Researcher: The target is the bacterial UPF0235 protein AVDCRST_MAG63-1646, possibly just one domain of it: MADVIISVRVTPRGDRDGVLGVRDGVLLVRVAAPPVGGAANQACVRLIADAFGIRKSQVEIAGGAGARDKRVVLRGVTPDDAARRLAALAAAPDNKKTAP

The starting design is a 69-residue minibinder: SLYFLNIVLKRERGKPIQINFVFDEEGRLRRILVYDYETEELREIPEGEWSPELRRMARRTLEEARRRQ

Predicted complex (target, then binder):
């Protein structure tokens, strides 16, 4: 069984937490927490878990923990599920579209 | 773990397509899954149908993702 690793870009210091959409294959996430410490990473994990309909324990930041460009492991998510979920997030995120 | 990377290709007419490249931990391409936003269908392109162009796109996508690391 394989877990899926996706690319995520985090914009710290936003007004509120939110999934902004998908651009060039990268999931765009905005967090209100400052980039220092674990708060931004914790918000990122929560947002991604919600976006994929999985538990926070299934989401792990495998690379880029101190950076805006992160590699994120989604445990128990198949490539087929990831493809469908990313497509859905690109079409109708939980907030407004950010950029074309 | 499988590395999941994708690109979205815009078409002159119709909705875009999402091409998803699945790599193993060694960076070897294992699957290509295509989602068509217009038909809303997800299809796998069998390995025997991977064109040199698709393989080049996959390589480029992986290289770009590694640069962001």
């Amino acid at each position: 069984m394989a877990d899926v690793i996706i690319s995520v870009r985090v914009t710290p210091r936003g007004d509120r937490d939110g999934v902004l959409g998908v651009r060039d294959g990268v999931l765009l996430v905005r967090v209100a927490a400052p980039p220092v410490g674990g708060a931004a990473n914790q918000a990122c994990v929560r947002l991604i878990a919600d976006a994929f309909g999985i538990r926070k324990s299934q989401v792990e930041i495998a690379g880029g923990a101190g950076a805006r460009d992160k590699r994120v492991v989604l445990r128990g998510v198949t490539p087929d599920d990831a493809a469908r979920r990313l497509a859905a997030l690109a079409a109708a995120p939980d907030n407004k579209k950010t950029a074309p | 773990s499988l590395y999941f990377l994708n690109i979205v290709l815009k078409r002159e007419r119709g909705k875009p397509i999402q091409i998803n490249f699945v790599f193993d931990e060694e960076g070897r391409l294992r699957r290509i899954l295509v989602y068509d936003y217009e038909t809303e269908e997800l299809r796998e392109i069998p390995e025997g149908e991977w064109s040199p162009e698709l393989r080049r796109m996959a390589r480029r996508t992986l290289e770009e993702a590694r640069r962001r690391q």

Where does it sit?

Modeller: Along a target strand carrying D3 and I5, and against a helix spanning P79 to A87. The binder's first strand pairs with that strand, while side chains from its sheet cover the helix. All structures here, and all verdicts on whether binding rises, falls or holds, are computed rather than measured.

Researcher: What does F4Y do to the starting design, our first baseline?

Modeller: It is predicted to be very damaging. Binder F4 nestles among target V4, I6, P79, A82, A83 and L86, its backbone bonded to I5. With tyrosine, the binder cannot be placed reliably, perhaps because this nonpolar pocket offers the hydroxyl no partner.

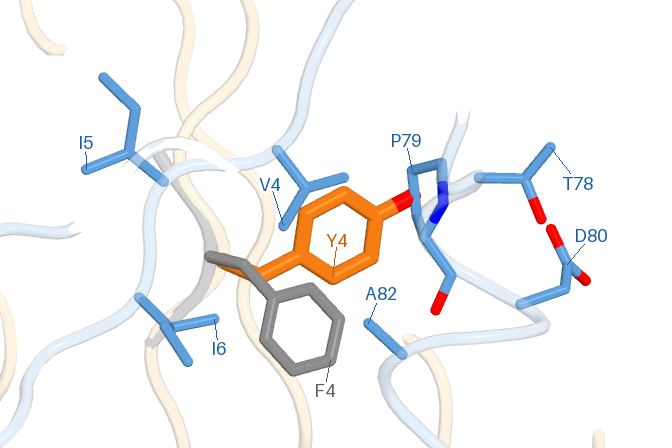
F4Y on the earlier pose, with the old side chain gray, the new one orange, and target residues including I6, P79 and A82 blue. Dashes in these pictures mark polar contacts in a single prediction; the discussion ignores those that don't recur across predictions.

Researcher: And Y3A+N6P+Y35R?

Modeller: That variant is expected to be a much weaker binder. Binder Y3 rested on target I5, N6 grazed G25, and Y35 met A87; now no dependable pose emerges. Proline could disrupt the first strand, but the mutations cannot be judged separately.

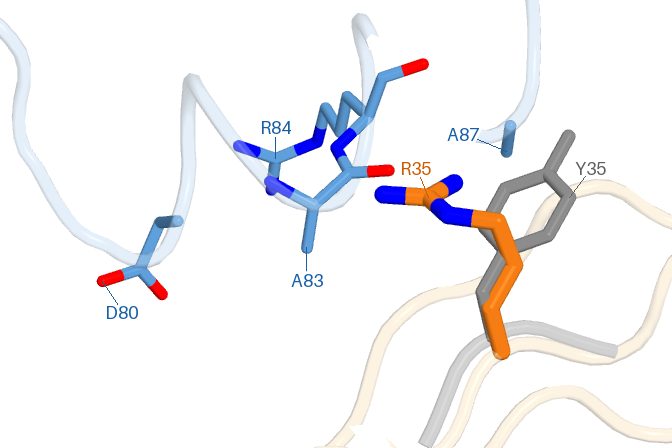
Y35R on the earlier pose, near target A83, R84 and A87.

Researcher: What about Y3E+N6T?

Modeller: This step is predicted to be advantageous and becomes the baseline. Binder E3 trades tyrosine's contact with target I5 for a salt bridge to R71. T6, whose branched side chain suits strands, forms a backbone hydrogen bond with target G25, which asparagine only brushed. Binder Q18 also gains a bond to the backbone of A87. Either mutation could be responsible.

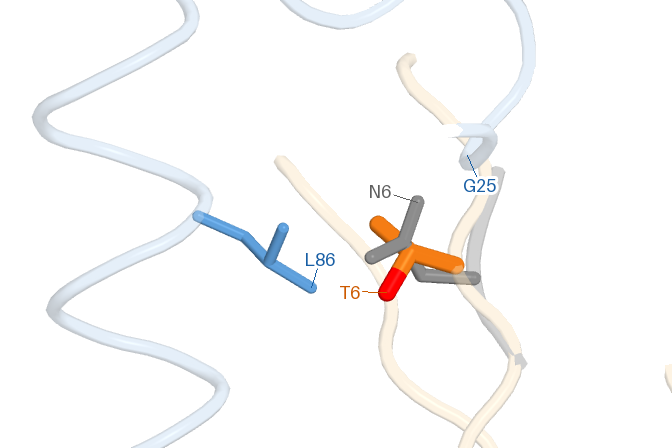
N6T beside target G25 and L86.

Researcher: How does F4Y fare on this baseline?

Modeller: A far weaker binder is expected. Binder F4 still occupies the pocket lined by target I6, A82 and L86, and tyrosine again leaves the placement uncertain, plausibly because burying its hydroxyl is costly.

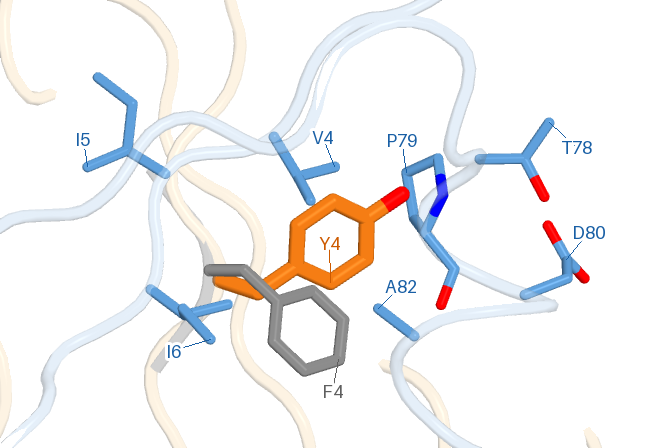
F4Y on the earlier pose, among target V4, I6, P79 and A82.

Researcher: What happens with V8T?

Modeller: It is predicted to be damaging. Neither side chain at this first-strand position touches the target steadily, and binder F4 even gains contact with target V4. The contacts don't explain the loss.

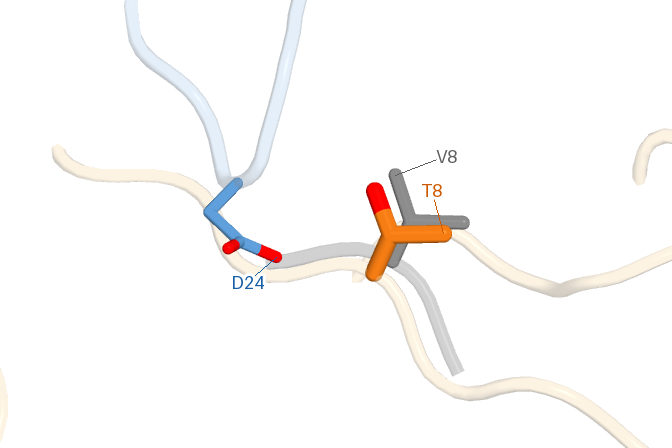
V8T with target D24.

Researcher: And R31H, on the third strand?

Modeller: The variant is expected to be a weaker binder. Binder R31 forms a salt bridge with target D80, whereas histidine, shorter and mostly uncharged, makes no lasting contact. Nearby binder L33 loses its hold on D80 too.

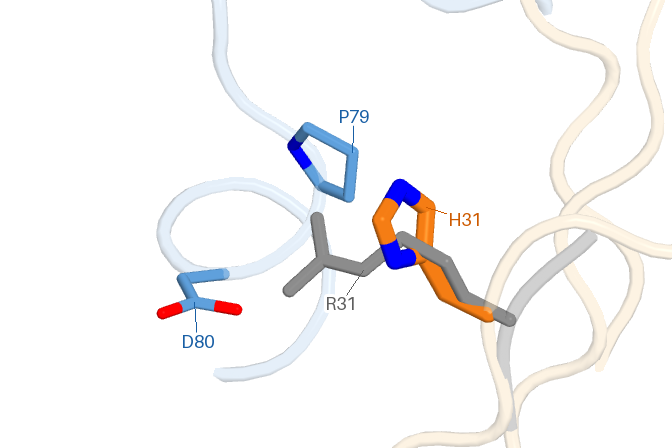
R31H near target P79 and D80.

Researcher: What comes of L42Q+R68E?

Modeller: The pair is predicted to be highly damaging. On the fourth strand, binder L42 lay against target D80, A83 and R84; glutamine exchanges that packing for hydrogen bonds to the backbone of D80 and R84. In the binder's helix, R68 touched target D69, and glutamate puts like charges together. Both changes plausibly cost something.

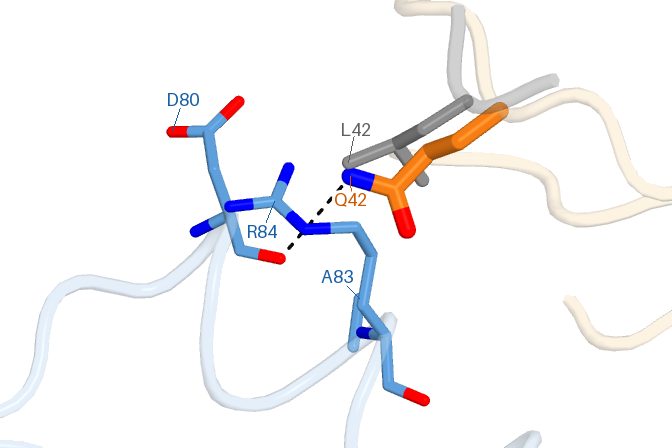
L42Q with target D80, A83 and R84.

Researcher: How about Q18F+L33M?

Modeller: This is expected to be a much weaker binder. On the second strand, F18 reaches target A87 and A90 but cannot make glutamine's hydrogen bonds to the backbone of A83 and A87. Binder M33 keeps leucine's contact with target P79 but loses D80. Extra packing elsewhere apparently fails to compensate.

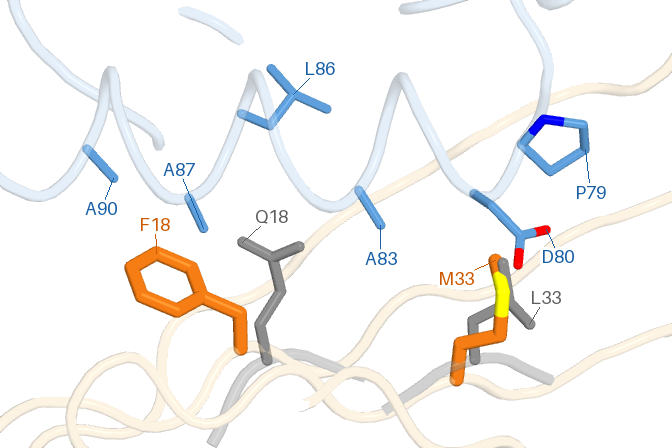
Q18F+L33M along target P79, D80, A87 and A90.

Researcher: What does I7G do?

Modeller: It is predicted to be advantageous and is carried forward. Binder I7 had no steady partner, and glycine only skims target D24 and G25, but the pose shifts. Binder L2 gives up its backbone bonds to target D3 and I5 and leans against D3 and V4. Binder S1 now pairs with D3, and E3 with D3 and I5, while F4 leaves its pocket to rest on I5 alone. The strand seems to slide by one residue, perhaps helped by glycine's flexibility.

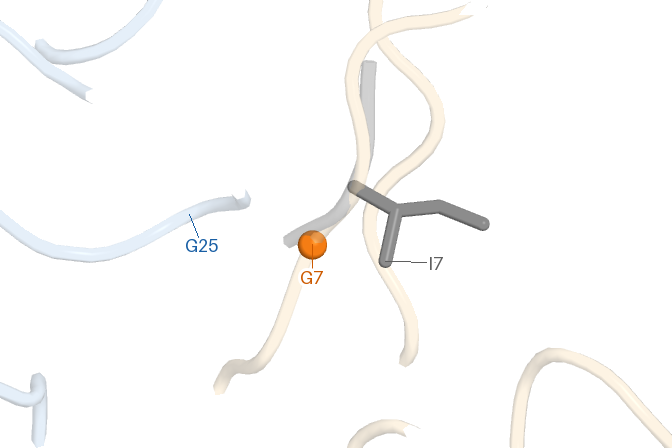
I7G beside target G25.

Researcher: And V22M, on the second strand?

Modeller: A much weaker binder is expected. Methionine touches target P79 as valine did, but binder S1 loses its bond to D3, and Q18 its bonds to A83 and A87. Although the first strand gains some packing, the longer side chain may push the interface out of alignment.

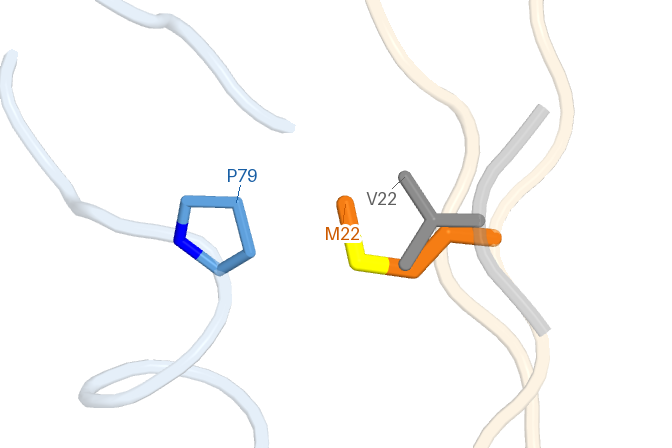
V22M next to target P79.

Researcher: What is the outcome of E3R+A65I+Q69Y?

Modeller: Together they are predicted to be very damaging. Binder I65 meets target S7 more fully than alanine did, and Y69 extends from R71 to S7, D69 and K70. However, R3 merely grazes target I5, losing glutamate's backbone pairing with D3 and I5, and binder Q18 loses its hydrogen bonds. Those losses probably outweigh the gains near the binder's tail.

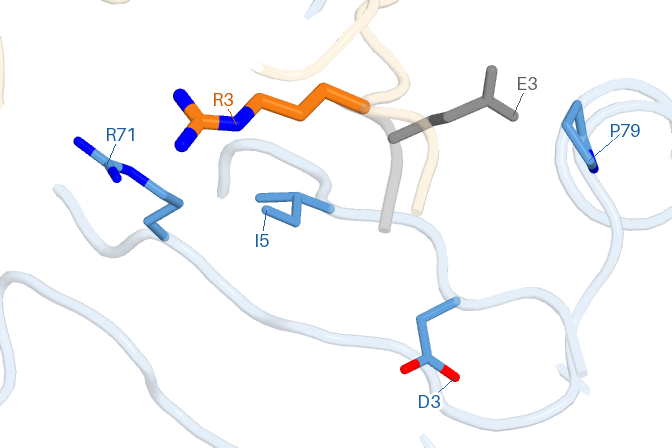
E3R with target D3, I5 and R71.

Researcher: And Q18V+R31V?

Modeller: That design is expected to be a far weaker binder. Neither short, nonpolar valine keeps contact with the target. Binder Q18's bonds to the target helix and R31's salt bridge to D80 vanish together, so their shares are unclear.

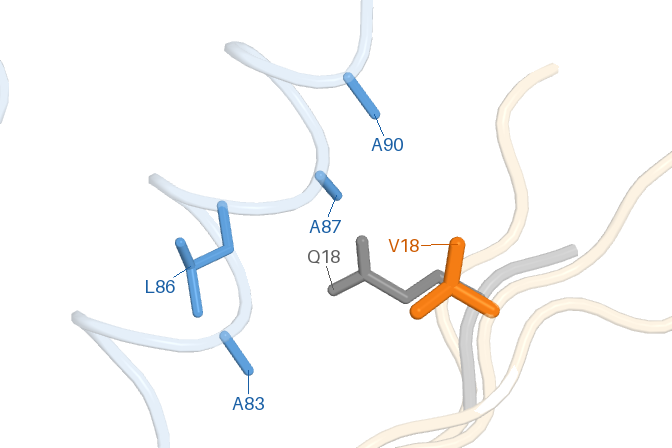
Q18V near target A83, L86, A87 and A90.

Researcher: What about R31D+E40H?

Modeller: The step is predicted to be severely damaging, and no trustworthy pose remains. Binder E40, on the fourth strand, had no steady contact, so suspicion falls on aspartate replacing the arginine that faced acidic target D80. Repulsion is likely, though not isolated here.

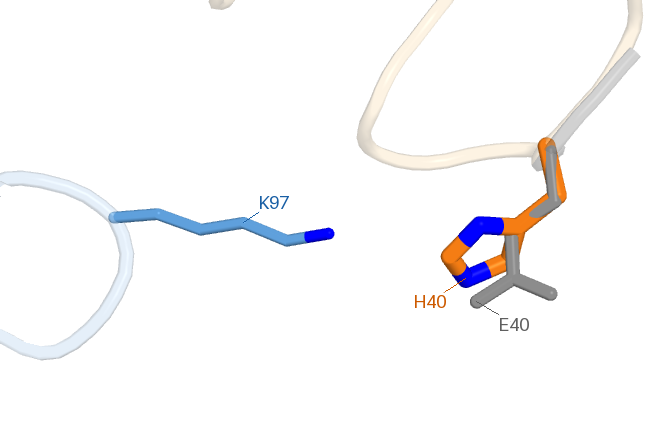
E40H on the earlier pose, with target K97.

Researcher: How does S1Y fare?

Modeller: It is expected to give a much weaker binder. The terminal serine pairs its backbone with target D3, which tyrosine hardly reaches. Binder L2 also loses target V4 and I5, and binder E64 approaches the like-charged target D24. The bulky ring may unsettle the end of the strand.

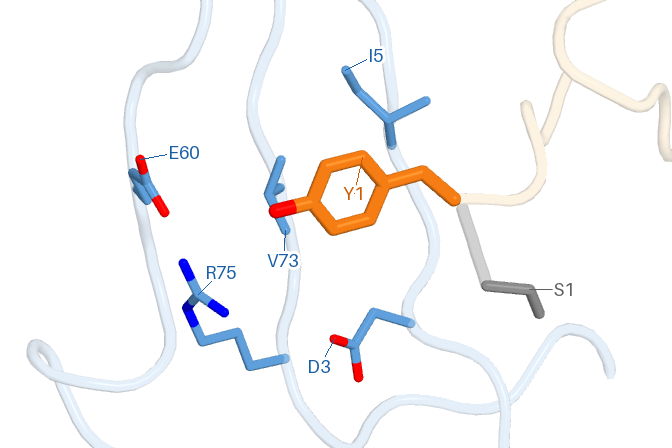
S1Y with the old binder laid onto the new pose, near target D3, I5 and V73.

Researcher: And L2W+F4W+G7H?

Modeller: This combination is predicted to be very damaging. The pose shifts: binder position 2 leaves target D3, V4 and I5 to brush R75, position 4 moves from I5 to E60 and V73, and H7 loses glycine's faint contacts. The backbone bonds of binder S1 and E3 disappear, suggesting that this much bulk is incompatible with the pairing.

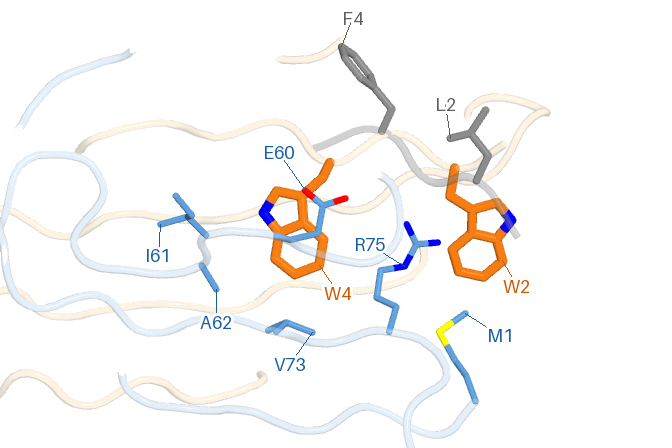
L2W+F4W with the old binder laid onto the new pose, near target E60, V73 and R75.

Researcher: What does V8T+N20F+Q69H give?

Modeller: A design expected to be a stronger binder, which becomes the baseline. On the second strand, N20 touched only target A83, whereas phenylalanine covers the nonpolar patch of A83, L86 and A87. Binder H69 adds target K70 to R71, and T8 skims D24 and G25 as valine did. Binder L5 gains target A83, while Q18 loses its hydrogen bonds, so those appear dispensable here. F20 is an appealing explanation, but no variant isolates it.

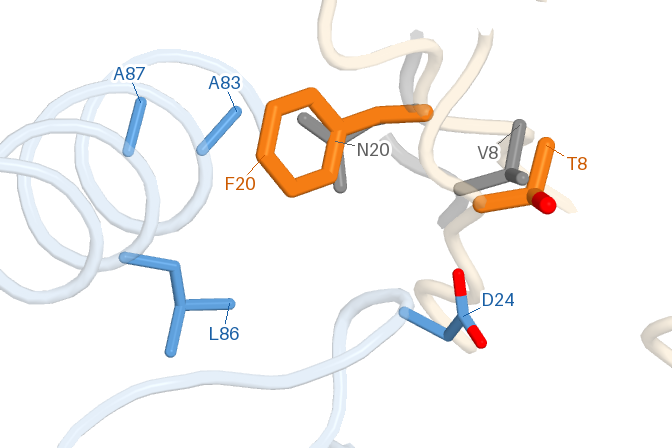
V8T+N20F with target D24, A83, L86 and A87.

Researcher: How about L33R+L42K+H69Q?

Modeller: It is predicted to be highly damaging, with no reliable placement. Binder L33 lay on target D80, L42 on D80, A83 and R84, and H69 on K70 and R71. Positive charges near D80 might look attractive, but the leucines' close packing may matter more. The reversion at position 69 could also contribute.

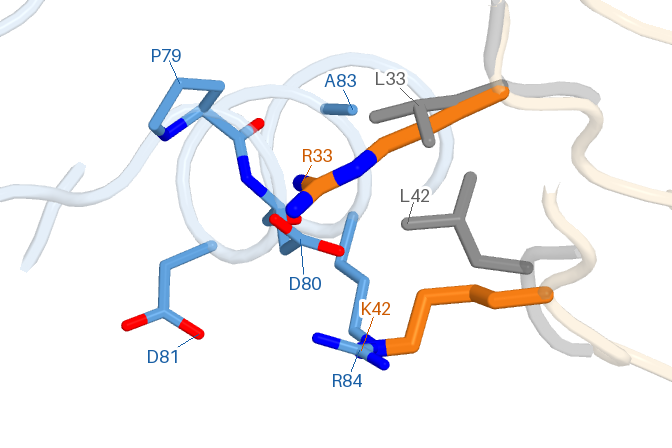
L33R+L42K on the earlier pose, near target D80, A83 and R84.

Researcher: And F4Y on the present baseline?

Modeller: Here it is predicted to be tolerated, with binding about unchanged, so the baseline keeps phenylalanine. Either ring rests on target I5; tyrosine adds a hydrogen bond to target S7, and binder T8 gains one to D24. With position 4 out of the nonpolar pocket, the hydroxyl has a partner, which would explain the contrast with the earlier F4Y steps.

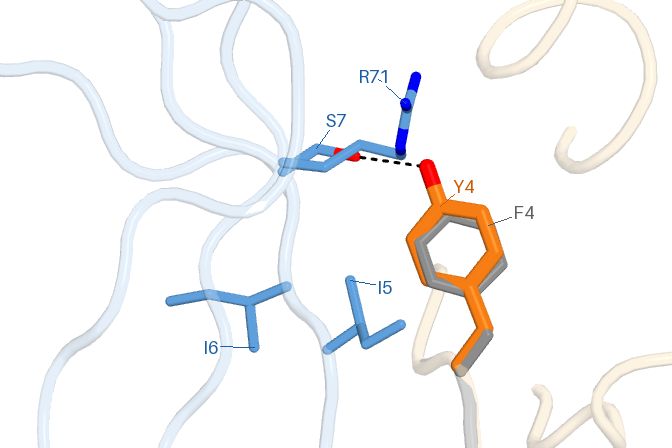
F4Y beside target I5, S7 and R71.

Researcher: Which design is best overall?

Modeller: The one carrying Y3E+N6T+I7G+V8T+N20F+Q69H. It is expected to be a far stronger binder than the start, with a confidently predicted interface: SLEFLTGTLKRERGKPIQIFFVFDEEGRLRRILVYDYETEELREIPEGEWSPELRRMARRTLEEARRRH

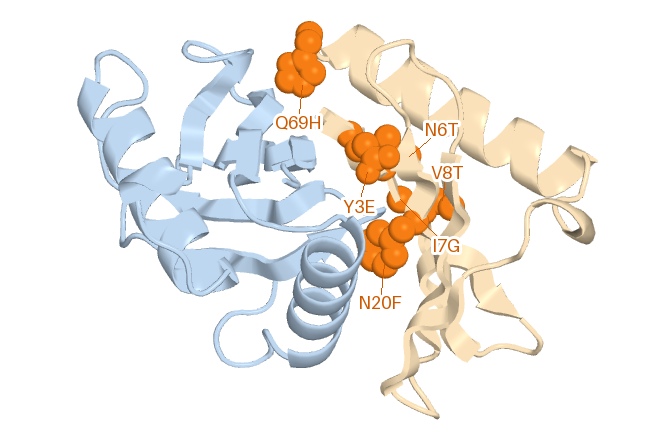
The final complex, with the target pale blue, the binder pale orange, and side chains that differ from the start as orange spheres.

Researcher: So what does this target want from a binder?

Modeller: The predictions favor a strand whose backbone pairs with target D3 and I5, here through binder S1, E3 and L5. They prefer small residues at binder positions 1 and 7, with L2 lying along the target strand and L5 against target I6, A82 and A83. In that register, binder position 4 accepts phenylalanine or tyrosine.

Over the target helix, they favor aromatic binder residues at 20, 35 and 37 around A87, a compact valine at 22 against P79, leucines at 33 and 42, and arginine at 31 for the salt bridge to D80. At the tail, binder H69 covers target K70 and R71.

They disfavor bulk that disturbs the strand pairing, a hydroxyl in the nonpolar pocket, and removal of the positive charge facing D80. Polar replacements for binder L33 and L42 also look unpromising, though they appear only alongside other mutations.